A helix-borne glutamate stands out at this site on RepC, the replication initiation protein of Rhizobium, because both the second and third heavy-chain loops of the starting antibody Fv converge on it. Beside it lie a phenylalanine and a short, charged loop. The structures and outcomes described here are all predictions from models, and none has been checked by experiment.

The target sequence, which may be one domain of the protein, is: SLNAGDLGTACPDAMEFIGDVRSDRDLIMGVSRMRGAFGVSASGWEEATREIGALCASATLVYVVQMQTRPAPGSDPIKNAGGYFRAMVRLIKAGQVDLPREIFKMKTVHL

The starting design is: VH: QVQLVQSGAEVKKPGASVKVSCKASGYDFTDGAIVWVRQAPGQGLEWMGDLYLYVNVTFYSENFKGRVTMTRDTSTSTVYMELSSLRSEDTAVYYCARKLRGSRILDHWGQGTLVTVSS VL: DIQMTQSPSSLSASVGDRVTITCQASQDIYNKLSWYQQKPGKAPKLLIYYADNLEDGVPSRFSGSGSGQDYTLTISSLQPEDFATYYCLQTEYIPRTFGQGTKLEIK

Modelled complex:
């Protein structure tokens, strides 16, 4: 399952934008403050939190921001974080992306 | 070494716009952010916004949202801050400052640009 | 938004005095606090970063301390060049917020 500590380790560059995260509440509040700058509208955020929950939506955006700031080797750059976020939310809801697993992979890339 | 050189002083009428430039040299320009801060005469420092150069992301103070636009020209290592719909209260010295990636500090500052708004 | 309350707003002191200036954040900012000195007509100059780290080239009479919500800048023995305005800045959160400043004047 998702937790704040795993995100800090997997997504260290994204933490610059949301602040230090010590709890799920810190994560959700930090992400809600910065989501607009990355192209996620208020209505898009509300829809995402309804579809996959606030914690998962927050973790998804943190993951997308991390990939945008430090792409995985061989990956294409993310040009539109908001669009990528919405696509990820759809895939997570459909069961086609296992977000905890993707975050775990990011932890091993940084190590 | 590290330098942030700003454009010269401006005098404007209320309702006009002003565009202040900040040219960076002596470091990897794209490895961080440029932060804009202003100071009205006799007043304190006020954060206006952060322009992050390694991503295409800008954060604006709510006090200026809708009137401030920050842009970059990577080919000349220059950032710009444009403030529109000027009011007399916008009379201030405008500073750019460097914030390196991950540093959380404003370690180098431009010399400041005085913008005077008067009728 | 994080409010930064700086005290005092002004202070008169003599050369040789020990001076303290405080900054209080409306919530924990996890030591992401920096101190700046500004002389008239000049840009601010970084003195202290991450609450207690002295910037290179800054005299050792300057020191910083604190954690959580409460931070202090100390000048152990004032020199004539230290009469200036001092600002704290929190950078844990966006928006970034300055304290209102402390003007340090000659008594």
């Amino acid at each position: 399952s998702l937790n704040a500590g795993d995100l800090g380790t997997a997504c260290p560059d994204a933490m610059e934008f949301i602040g230090d995260v010590r709890s799920d509440r810190d994560l959700i509040m930090g992400v809600s403050r910065m989501r607009g700058a990355f192209g996620v509208s208020a209505s898009g955020w509300e829809e995402a939190t309804r579809e996959i929950g606030a914690l998962c939506a927050s973790a998804t955006l943190v993951y997308v921001v991390q990939m945008q700031t430090r792409p995985a080797p061989g990956s294409d750059p993310i040009k539109n974080a908001g669009g990528y976020f919405r696509a990820m939310v759809r895939l997570i809801k459909a069961g086609q992306v296992d977000l905890p697993r993707e975050i775990f992979k990011m932890k091993t890339v940084h190590l | 070494q590290v330098q942030l050189v700003q454009s010269g002083a401006e005098v404007k009428k209320p309702g006009a716009s002003v565009k202040v430039s900040c040219k960076a040299s002596g470091y990897d320009f794209t490895d961080g952010a440029i932060v804009w801060v202003r100071q009205a005469p006799g007043q304190g420092l006020e954060w206006m916004g952060d322009l992050y150069l390694y991503v295409n992301v800008t954060f604006y103070s709510e006090n200026f949202k809708g009137r401030v636009t920050m842009t970059r020209d990577t080919s000349t290592s220059t950032v710009y801050m444009e403030l529109s719909s000027l009011r007399s209260e916008d009379t201030a010295v405008y500073y750019c400052a460097r914030k390196l990636r991950g540093s959380r500090i404003l370690d180098h500052w431009g010399q400041g640009t005085l913008v005077t708004v008067s009728s | 938004d994080i409010q930064m309350t700086q005290s005092p707003s002004s202070l008169s002191a003599s050369v040789g005095d020990r001076v303290t200036i405080t900054c209080q954040a409306s919530q924990d900012i996890y030591n992401k606090l920096s101190w700046y000195q500004q002389k008239p007509g000049k840009a601010p100059k970084l003195l202290i970063y991450y609450a207690d780290n002295l910037e290179d080239g800054v005299p050792s009479r300057f020191s910083g301390s604190g954690s959580g919500q409460d931070y202090t800048l100390t000048i152990s023995s004032l020199q004539p060049e230290d009469f200036a305005t001092y600002y704290c800045l929190q950078t844990e959160y966006i928006p970034r917020t300055f304290g209102q400043g402390t003007k340090l004047e000659i008594k």

Numbering runs sequentially along each chain, and residues without a heavy-chain or light-chain label belong to RepC. The glutamate is Glu16. At the start it forms a salt bridge with heavy-chain Lys99 and hydrogen bonds with heavy-chain Tyr54 and the backbone of heavy-chain Gly102. CDR-H2 covers Phe17, Met34, Ala37, Phe38 and Thr69, while heavy-chain Arg101 pairs with Asp13. The light chain faces the loop bearing Gly19, Asp20 and Arg22. Each mutant is built on the best design so far, the incumbent, and compared with it.

Predicted binding strength for the mutant combining heavy-chain Y54R and light-chain E92I is far lower than for the incumbent. Heavy-chain Tyr54 in CDR-H2 bonds to Glu16 and lies against Phe17 and Thr69, while light-chain Glu92 in CDR-L3 rests on Gly19 and Asp20 and bonds to the Asp20 backbone. With both replaced, the complex cannot be modelled reliably, so there are no new contacts to interpret. Losing either the aromatic ring or the polar side chain could matter, and the pair does not tell us which. The starting design stays.

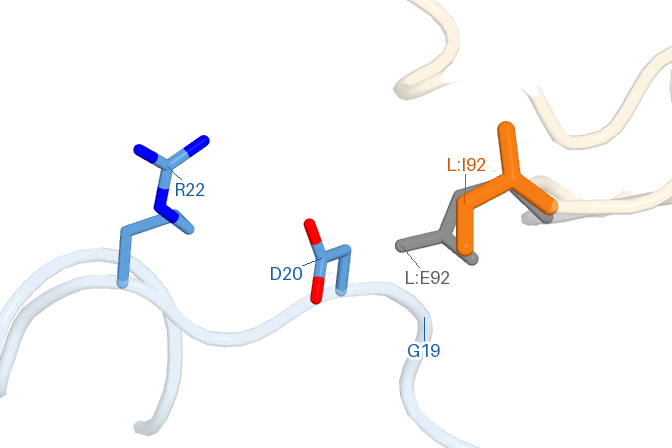
Light-chain E92I is shown near RepC's Gly19, Asp20 and Arg22, with the old side chain in gray, the new one in orange and target residues in blue. Only one of the repeated predictions is pictured each time, with dashes for its possible hydrogen bonds; the text follows the consensus of the predictions, so the two can differ.

Given heavy-chain T58K and light-chain Y93D, the mutant is expected to fall short of the incumbent in binding the target. In CDR-H2, the threonine only grazes Ala37 and the lysine finds no lasting partner. In CDR-L3, the aspartate turns the tyrosine's faint contact with Ile18 and Arg33 into a salt bridge with Arg33. However, neighbouring light-chain Glu92 leaves Gly19 and Asp20 and pairs with Arg22 instead. The new charge pairs may not repay that lost fit, although neither mutation can be blamed alone. Both are dropped.

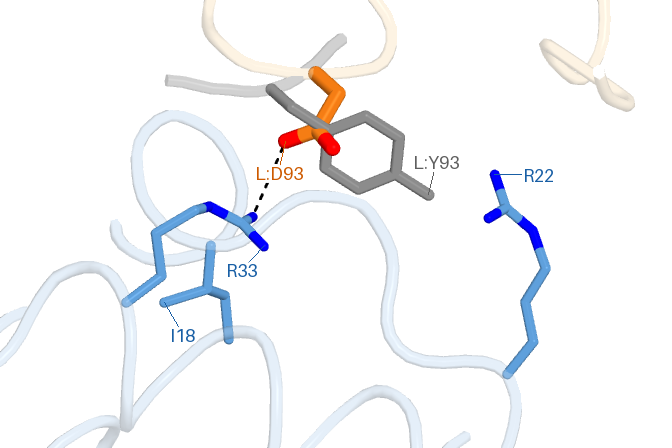
Light-chain Y93D is shown with RepC's Ile18, Arg22 and Arg33.

Introduce heavy-chain V55I with light-chain I94F and the prediction is an improvement in binding. The CDR-H2 valine meets only Thr69, whereas the longer isoleucine also reaches Phe17 and Phe38. The CDR-L3 phenylalanine, like the isoleucine it replaces, just brushes Phe17 and Arg33 in this model. Heavy-chain Val57 settles against Ala37 and light-chain Tyr93 against Arg33, while heavy-chain Tyr54 lets go of Glu16 and Phe17. Fuller coverage of the nonpolar surface is a plausible cause, but the credit belongs to the pair. This mutant becomes the incumbent.

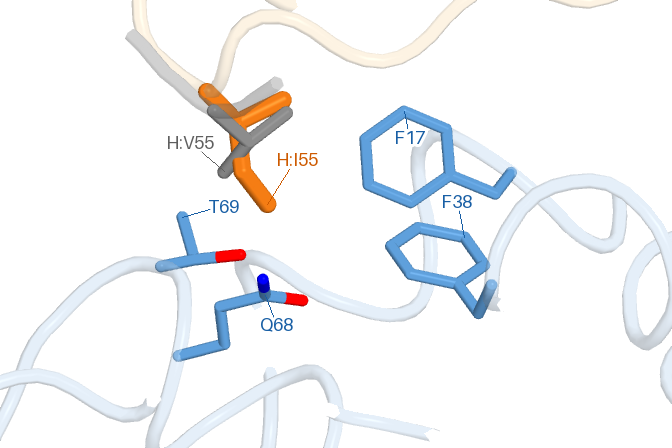
Heavy-chain V55I is shown with RepC's Phe17, Phe38, Gln68 and Thr69.

The light-chain E92Q mutant's predicted grip on the target is tighter than before. Glutamate at this position holds its negative charge close to that of Asp20. Glutamine has nearly the same shape and keeps both the contact with Gly19 and Asp20 and the hydrogen bond to the Asp20 backbone, so relief of repulsion is the likely explanation. CDR-L1 also engages further, with light-chain Gln27 meeting Met29 and light-chain Tyr30 bonding to Asp26. The mutation is carried forward.

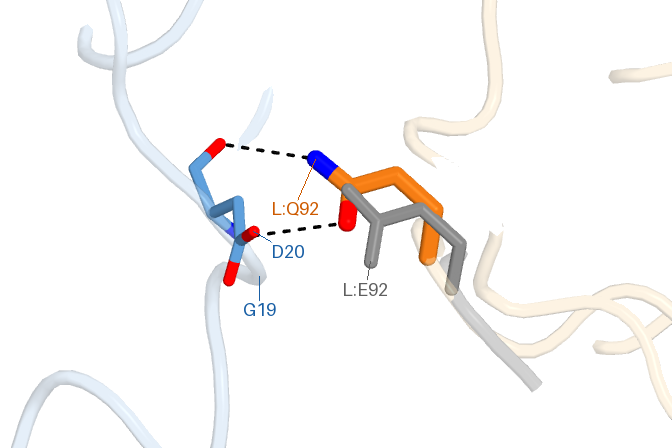
Light-chain E92Q is shown beside RepC's Gly19 and Asp20.

The light-chain F94P mutant shows poorer predicted binding. In the incumbent as now modelled, the phenylalanine sits against Phe17 and its backbone hydrogen-bonds to Arg33. Proline touches Ile18 and Arg33 but preserves neither interaction. It has no aromatic ring and restricts the backbone, and either property could unsettle CDR-L3. Heavy-chain Tyr54 regains Glu16 and Phe17, but heavy-chain Arg104 loses a bond to the Glu16 backbone and CDR-L1 gives up contact with Met29 and Asp20. The phenylalanine stays.

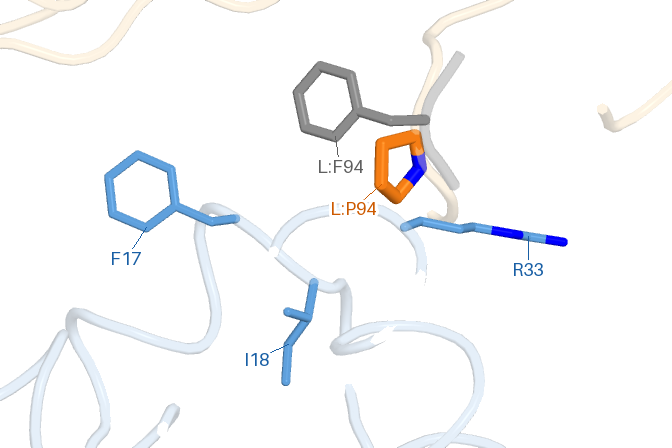
Light-chain F94P is shown with RepC's Phe17, Ile18 and Arg33.

Computed binding strength for the heavy-chain S103A mutant seems about level with the incumbent. This CDR-H3 serine only skims Glu16, and alanine makes no persistent contact with RepC. The hydroxyl appears to contribute little, and the mutation is not kept.

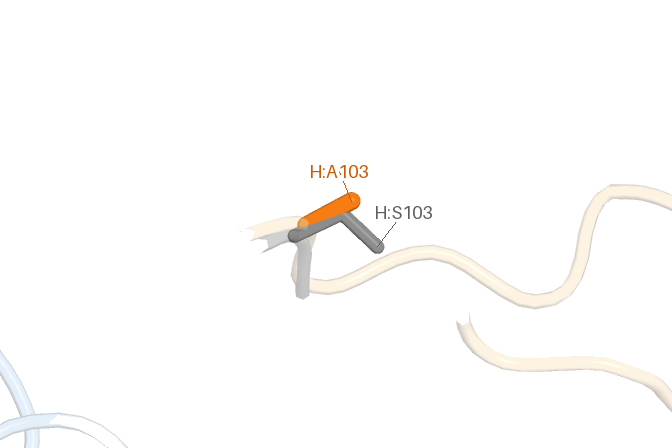
Heavy-chain S103A is shown, with no target residue near enough to draw.

Given heavy-chain R101L, the mutant is expected to fall far short of the incumbent in binding. The arginine extends from CDR-H3 to form a salt bridge with Asp13. Leucine, shorter and uncharged, lies against Glu16 instead. Heavy-chain Tyr52 gains a hydrogen bond to Glu16, and light-chain Tyr93 loses touch with Gly30. The size of the drop suggests that the Asp13 pairing is an anchor, and that a hydrocarbon side chain is a poor substitute among these carboxylates. The arginine is retained.

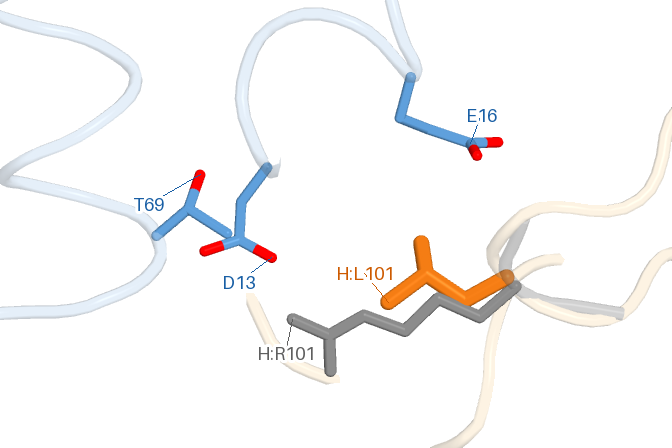
Heavy-chain R101L is shown with RepC's Asp13, Glu16 and Thr69.

Introduce light-chain K32S and the model gives no real shift in binding. The CDR-L1 lysine forms a salt bridge with Asp20, which serine cannot replace. Heavy-chain Arg104 also trades its bonds to the Met15 and Glu16 backbone for contact with Gly19. The contacts do not explain why these losses cost so little, though a salt bridge can be worth little when water competes for both partners. The incumbent is unchanged.

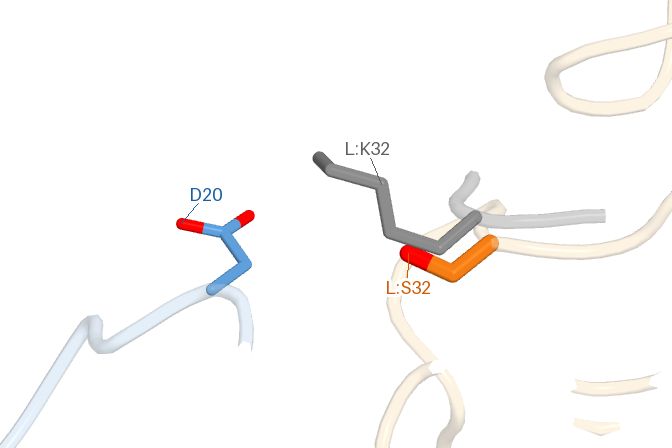
Light-chain K32S is shown opposite RepC's Asp20.

The light-chain Y93F mutant's modelled grip is hardly tighter or looser than before. The tyrosine now lies along Met29, Gly30 and Arg33 and hydrogen-bonds to Asp26. Phenylalanine keeps only a glancing contact with Asp26, and light-chain Gln27 slips away from Met29. The hydroxyl seems dispensable, but it is unclear why the reduced packing goes unpunished. The mutation is not adopted.

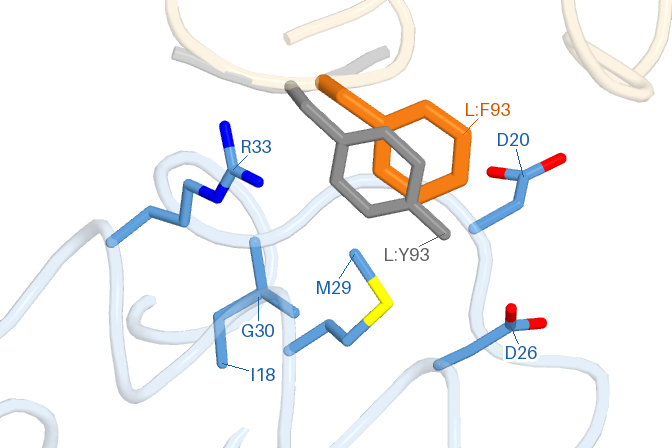
Light-chain Y93F is shown with RepC's Asp26, Met29, Gly30 and Arg33 among the surrounding residues.

The heavy-chain Y52W mutant shows weaker binding in the model. Tyrosine and tryptophan both rest against Glu16 and Phe17 from this CDR-H2 position, so the larger ring finds no new partner. Heavy-chain Arg101 meanwhile comes close to the like-charged Arg70. The extra bulk may disturb its neighbours, though the contacts offer only this hint. The tyrosine stays.

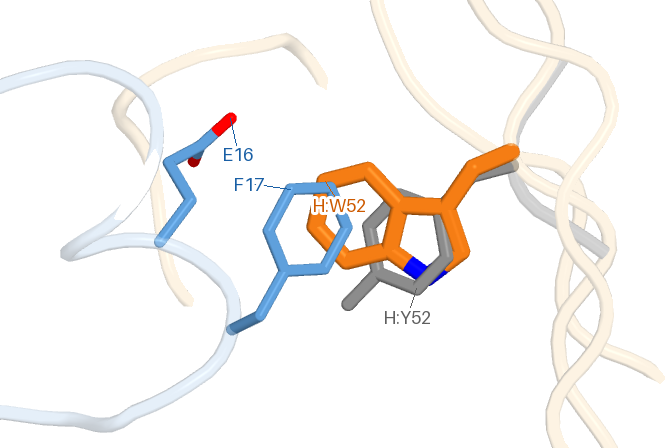
Heavy-chain Y52W is shown against RepC's Glu16 and Phe17.

Predicted binding strength for the heavy-chain Y52G mutant is far below that of the incumbent. Without a side chain, the position loses its hold on Glu16 and Phe17, and the antibody shifts on the target. Heavy-chain Tyr54 and Ile55 move onto Asp13, and heavy-chain Val57 meets Phe17 as heavy-chain Phe59 leaves it. Heavy-chain Arg104 loses its bond to the Met15 backbone. A side chain here probably fills space that keeps CDR-H2 in register. The mutant is discarded.

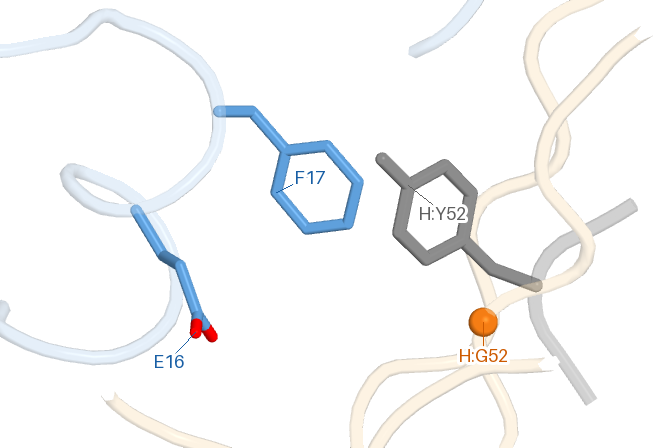
Heavy-chain Y52G is shown with RepC's Glu16 and Phe17.

Given light-chain Y30D, the mutant is expected to bind less well than the incumbent. The CDR-L1 tyrosine spans Asp20, Arg22 and Asp26 and hydrogen-bonds to the last. Aspartate keeps only the Arg22 contact and brings a negative charge near Asp20. Light-chain Asp28 gains a salt bridge with Arg22, but light-chain Gln92 loses its packing against Asp20. Repulsion and the missing ring probably both contribute, which agrees with the earlier gain from removing an acid near Asp20. The tyrosine is kept.

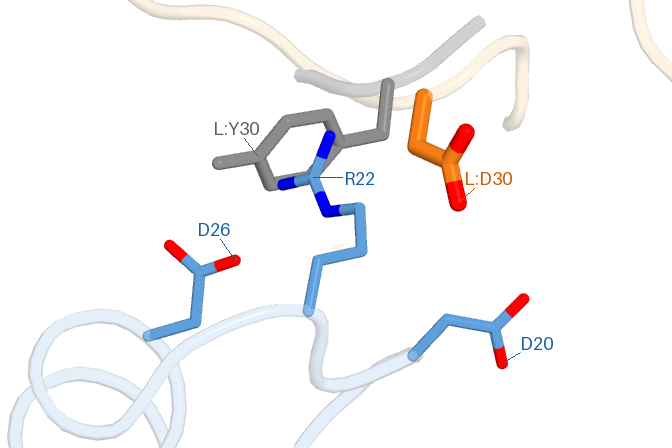
Light-chain Y30D is shown with RepC's Asp20, Arg22 and Asp26.

Introduce heavy-chain Y52I and the expected result is essentially no change in binding. Isoleucine gives up the tyrosine's contact with Glu16 but holds on to Phe17, which heavy-chain Tyr54 now also meets. Taken with tryptophan and glycine, this suggests that the position needs moderate hydrophobic bulk against Phe17 and need not be aromatic. The incumbent stands.

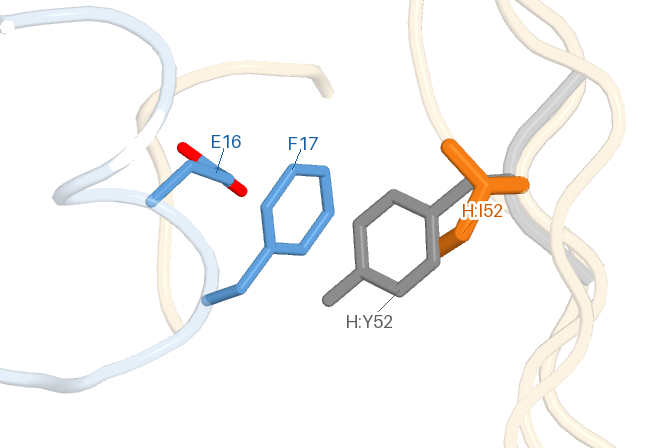
Heavy-chain Y52I is shown next to RepC's Glu16 and Phe17.

The light-chain Y93W mutant's grip on the target is predicted to be tighter than before. Tryptophan lies across Asp26, Met29 and Gly30, giving up the tyrosine's hydrogen bond to Asp26 and its contact with Arg33. Glycine has no side chain, so the helix at Gly30 may offer a flat surface that suits a broad indole. That would fit the indifference to losing the hydroxyl in the phenylalanine mutant. This mutant takes over as the incumbent.

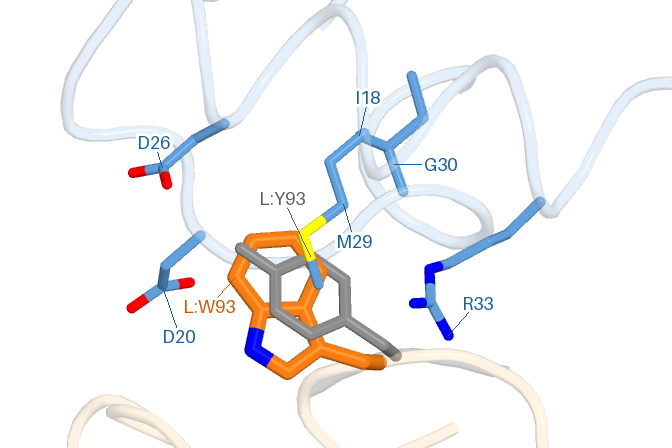
Light-chain Y93W is shown with RepC's Asp26, Met29, Gly30 and Arg33 among the surrounding residues.

The mutant carrying heavy-chain F59W and light-chain W93S shows much poorer predicted binding. In CDR-H2, tryptophan meets the same Phe17, Met34 and Ala37 as phenylalanine does. In CDR-L3, serine abandons Asp26, Met29 and Gly30 and only brushes Arg33. Heavy-chain Tyr52 and Tyr54 gain hydrogen bonds to Glu16, but heavy-chain Val57 leaves Ala37 and light-chain Tyr30 loses its packing against Asp26. The lost light-chain ring is the more visible suspect, yet crowding in the heavy chain cannot be excluded. Neither mutation is kept.

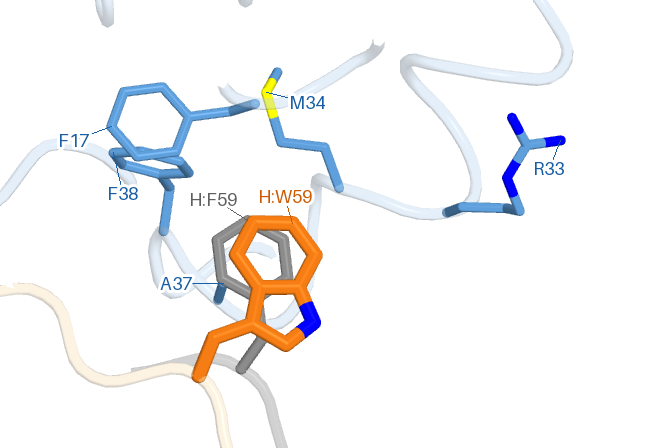
Heavy-chain F59W is shown with RepC's Phe17, Arg33, Met34, Ala37 and Phe38.

Binding strength for the heavy-chain L100I mutant is computed to be roughly level with the incumbent. Leucine and isoleucine alike make only marginal contact with Glu16 from CDR-H3, so moving the branch point presumably changes little that RepC encounters. The leucine remains.

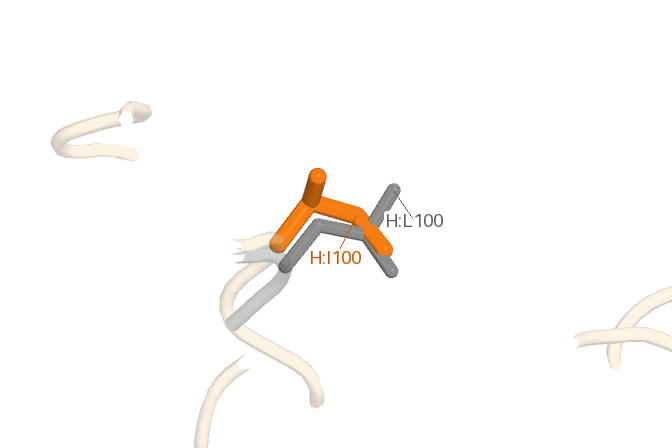
Heavy-chain L100I is shown, with no target residue lying close enough to appear.

Given heavy-chain Y52G, this time on the incumbent bearing light-chain Trp93, the mutant is expected to fall far short in binding. The tyrosine's contacts with Glu16 and Phe17 again disappear. Heavy-chain Tyr54 and Ile55 move onto Asp13, the former leaving Thr69, and heavy-chain Arg104 loses the Met15 backbone. The improved light chain apparently cannot compensate for a gap in CDR-H2, and the mutation is rejected.

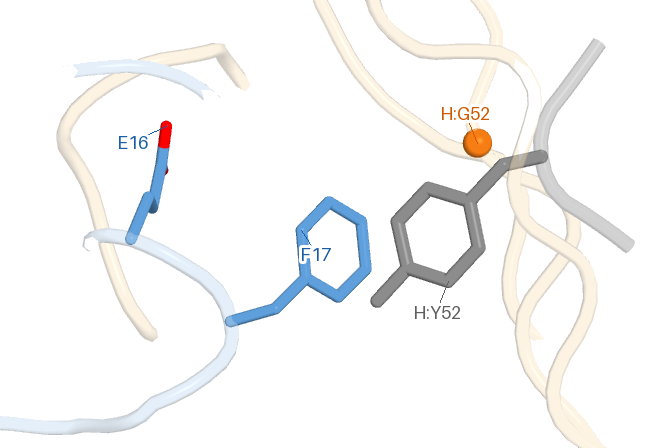
Heavy-chain Y52G is shown facing RepC's Glu16 and Phe17.

The best design overall carries heavy-chain V55I and light-chain E92Q, Y93W and I94F. It is predicted to bind far better than the starting design, and its interface is modelled with confidence.

Its sequence is: VH: QVQLVQSGAEVKKPGASVKVSCKASGYDFTDGAIVWVRQAPGQGLEWMGDLYLYINVTFYSENFKGRVTMTRDTSTSTVYMELSSLRSEDTAVYYCARKLRGSRILDHWGQGTLVTVSS VL: DIQMTQSPSSLSASVGDRVTITCQASQDIYNKLSWYQQKPGKAPKLLIYYADNLEDGVPSRFSGSGSGQDYTLTISSLQPEDFATYYCLQTQWFPRTFGQGTKLEIK

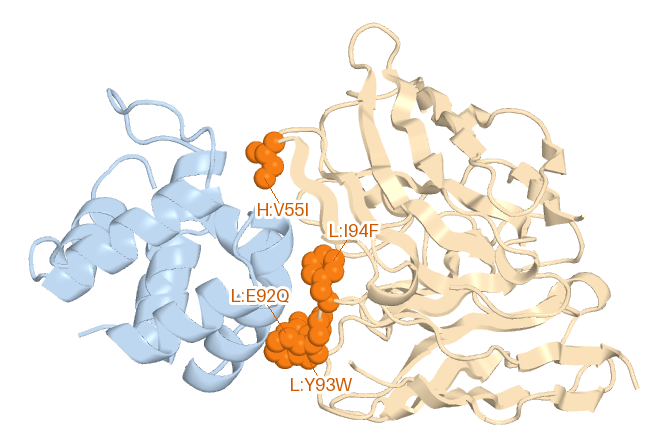
The whole final complex is shown with RepC in pale blue, the antibody in pale orange and the side chains that differ from the start as orange spheres.

The predictions favor a binder that meets Asp13 and Glu16 with positive charge. Heavy-chain Arg101 against Asp13 has the clearest support. Heavy-chain Lys99, Gly102 and Arg104 hold Glu16 and the adjoining backbone, but are never mutated here. Around Phe17, the models favor fitted hydrophobic side chains: tyrosine or isoleucine at heavy-chain 52 and phenylalanine at light-chain 94. Heavy-chain Tyr54, Ile55, Val57 and Phe59 extend that cover over Met34, Ala37, Phe38 and Thr69, although their individual worth is not isolated.

On the light-chain side, the predictions favor neutral glutamine at 92 beside Asp20, tyrosine at 30 across Asp20, Arg22 and Asp26, and tryptophan at 93 over Met29 and Gly30. Light-chain 32 and heavy-chain 100 and 103 tolerate the substitutions tried. The models argue against acidic side chains near Asp20, proline at light-chain 94, glycine or tryptophan at heavy-chain 52, and exchanging the Asp13 salt bridge for a hydrophobic contact.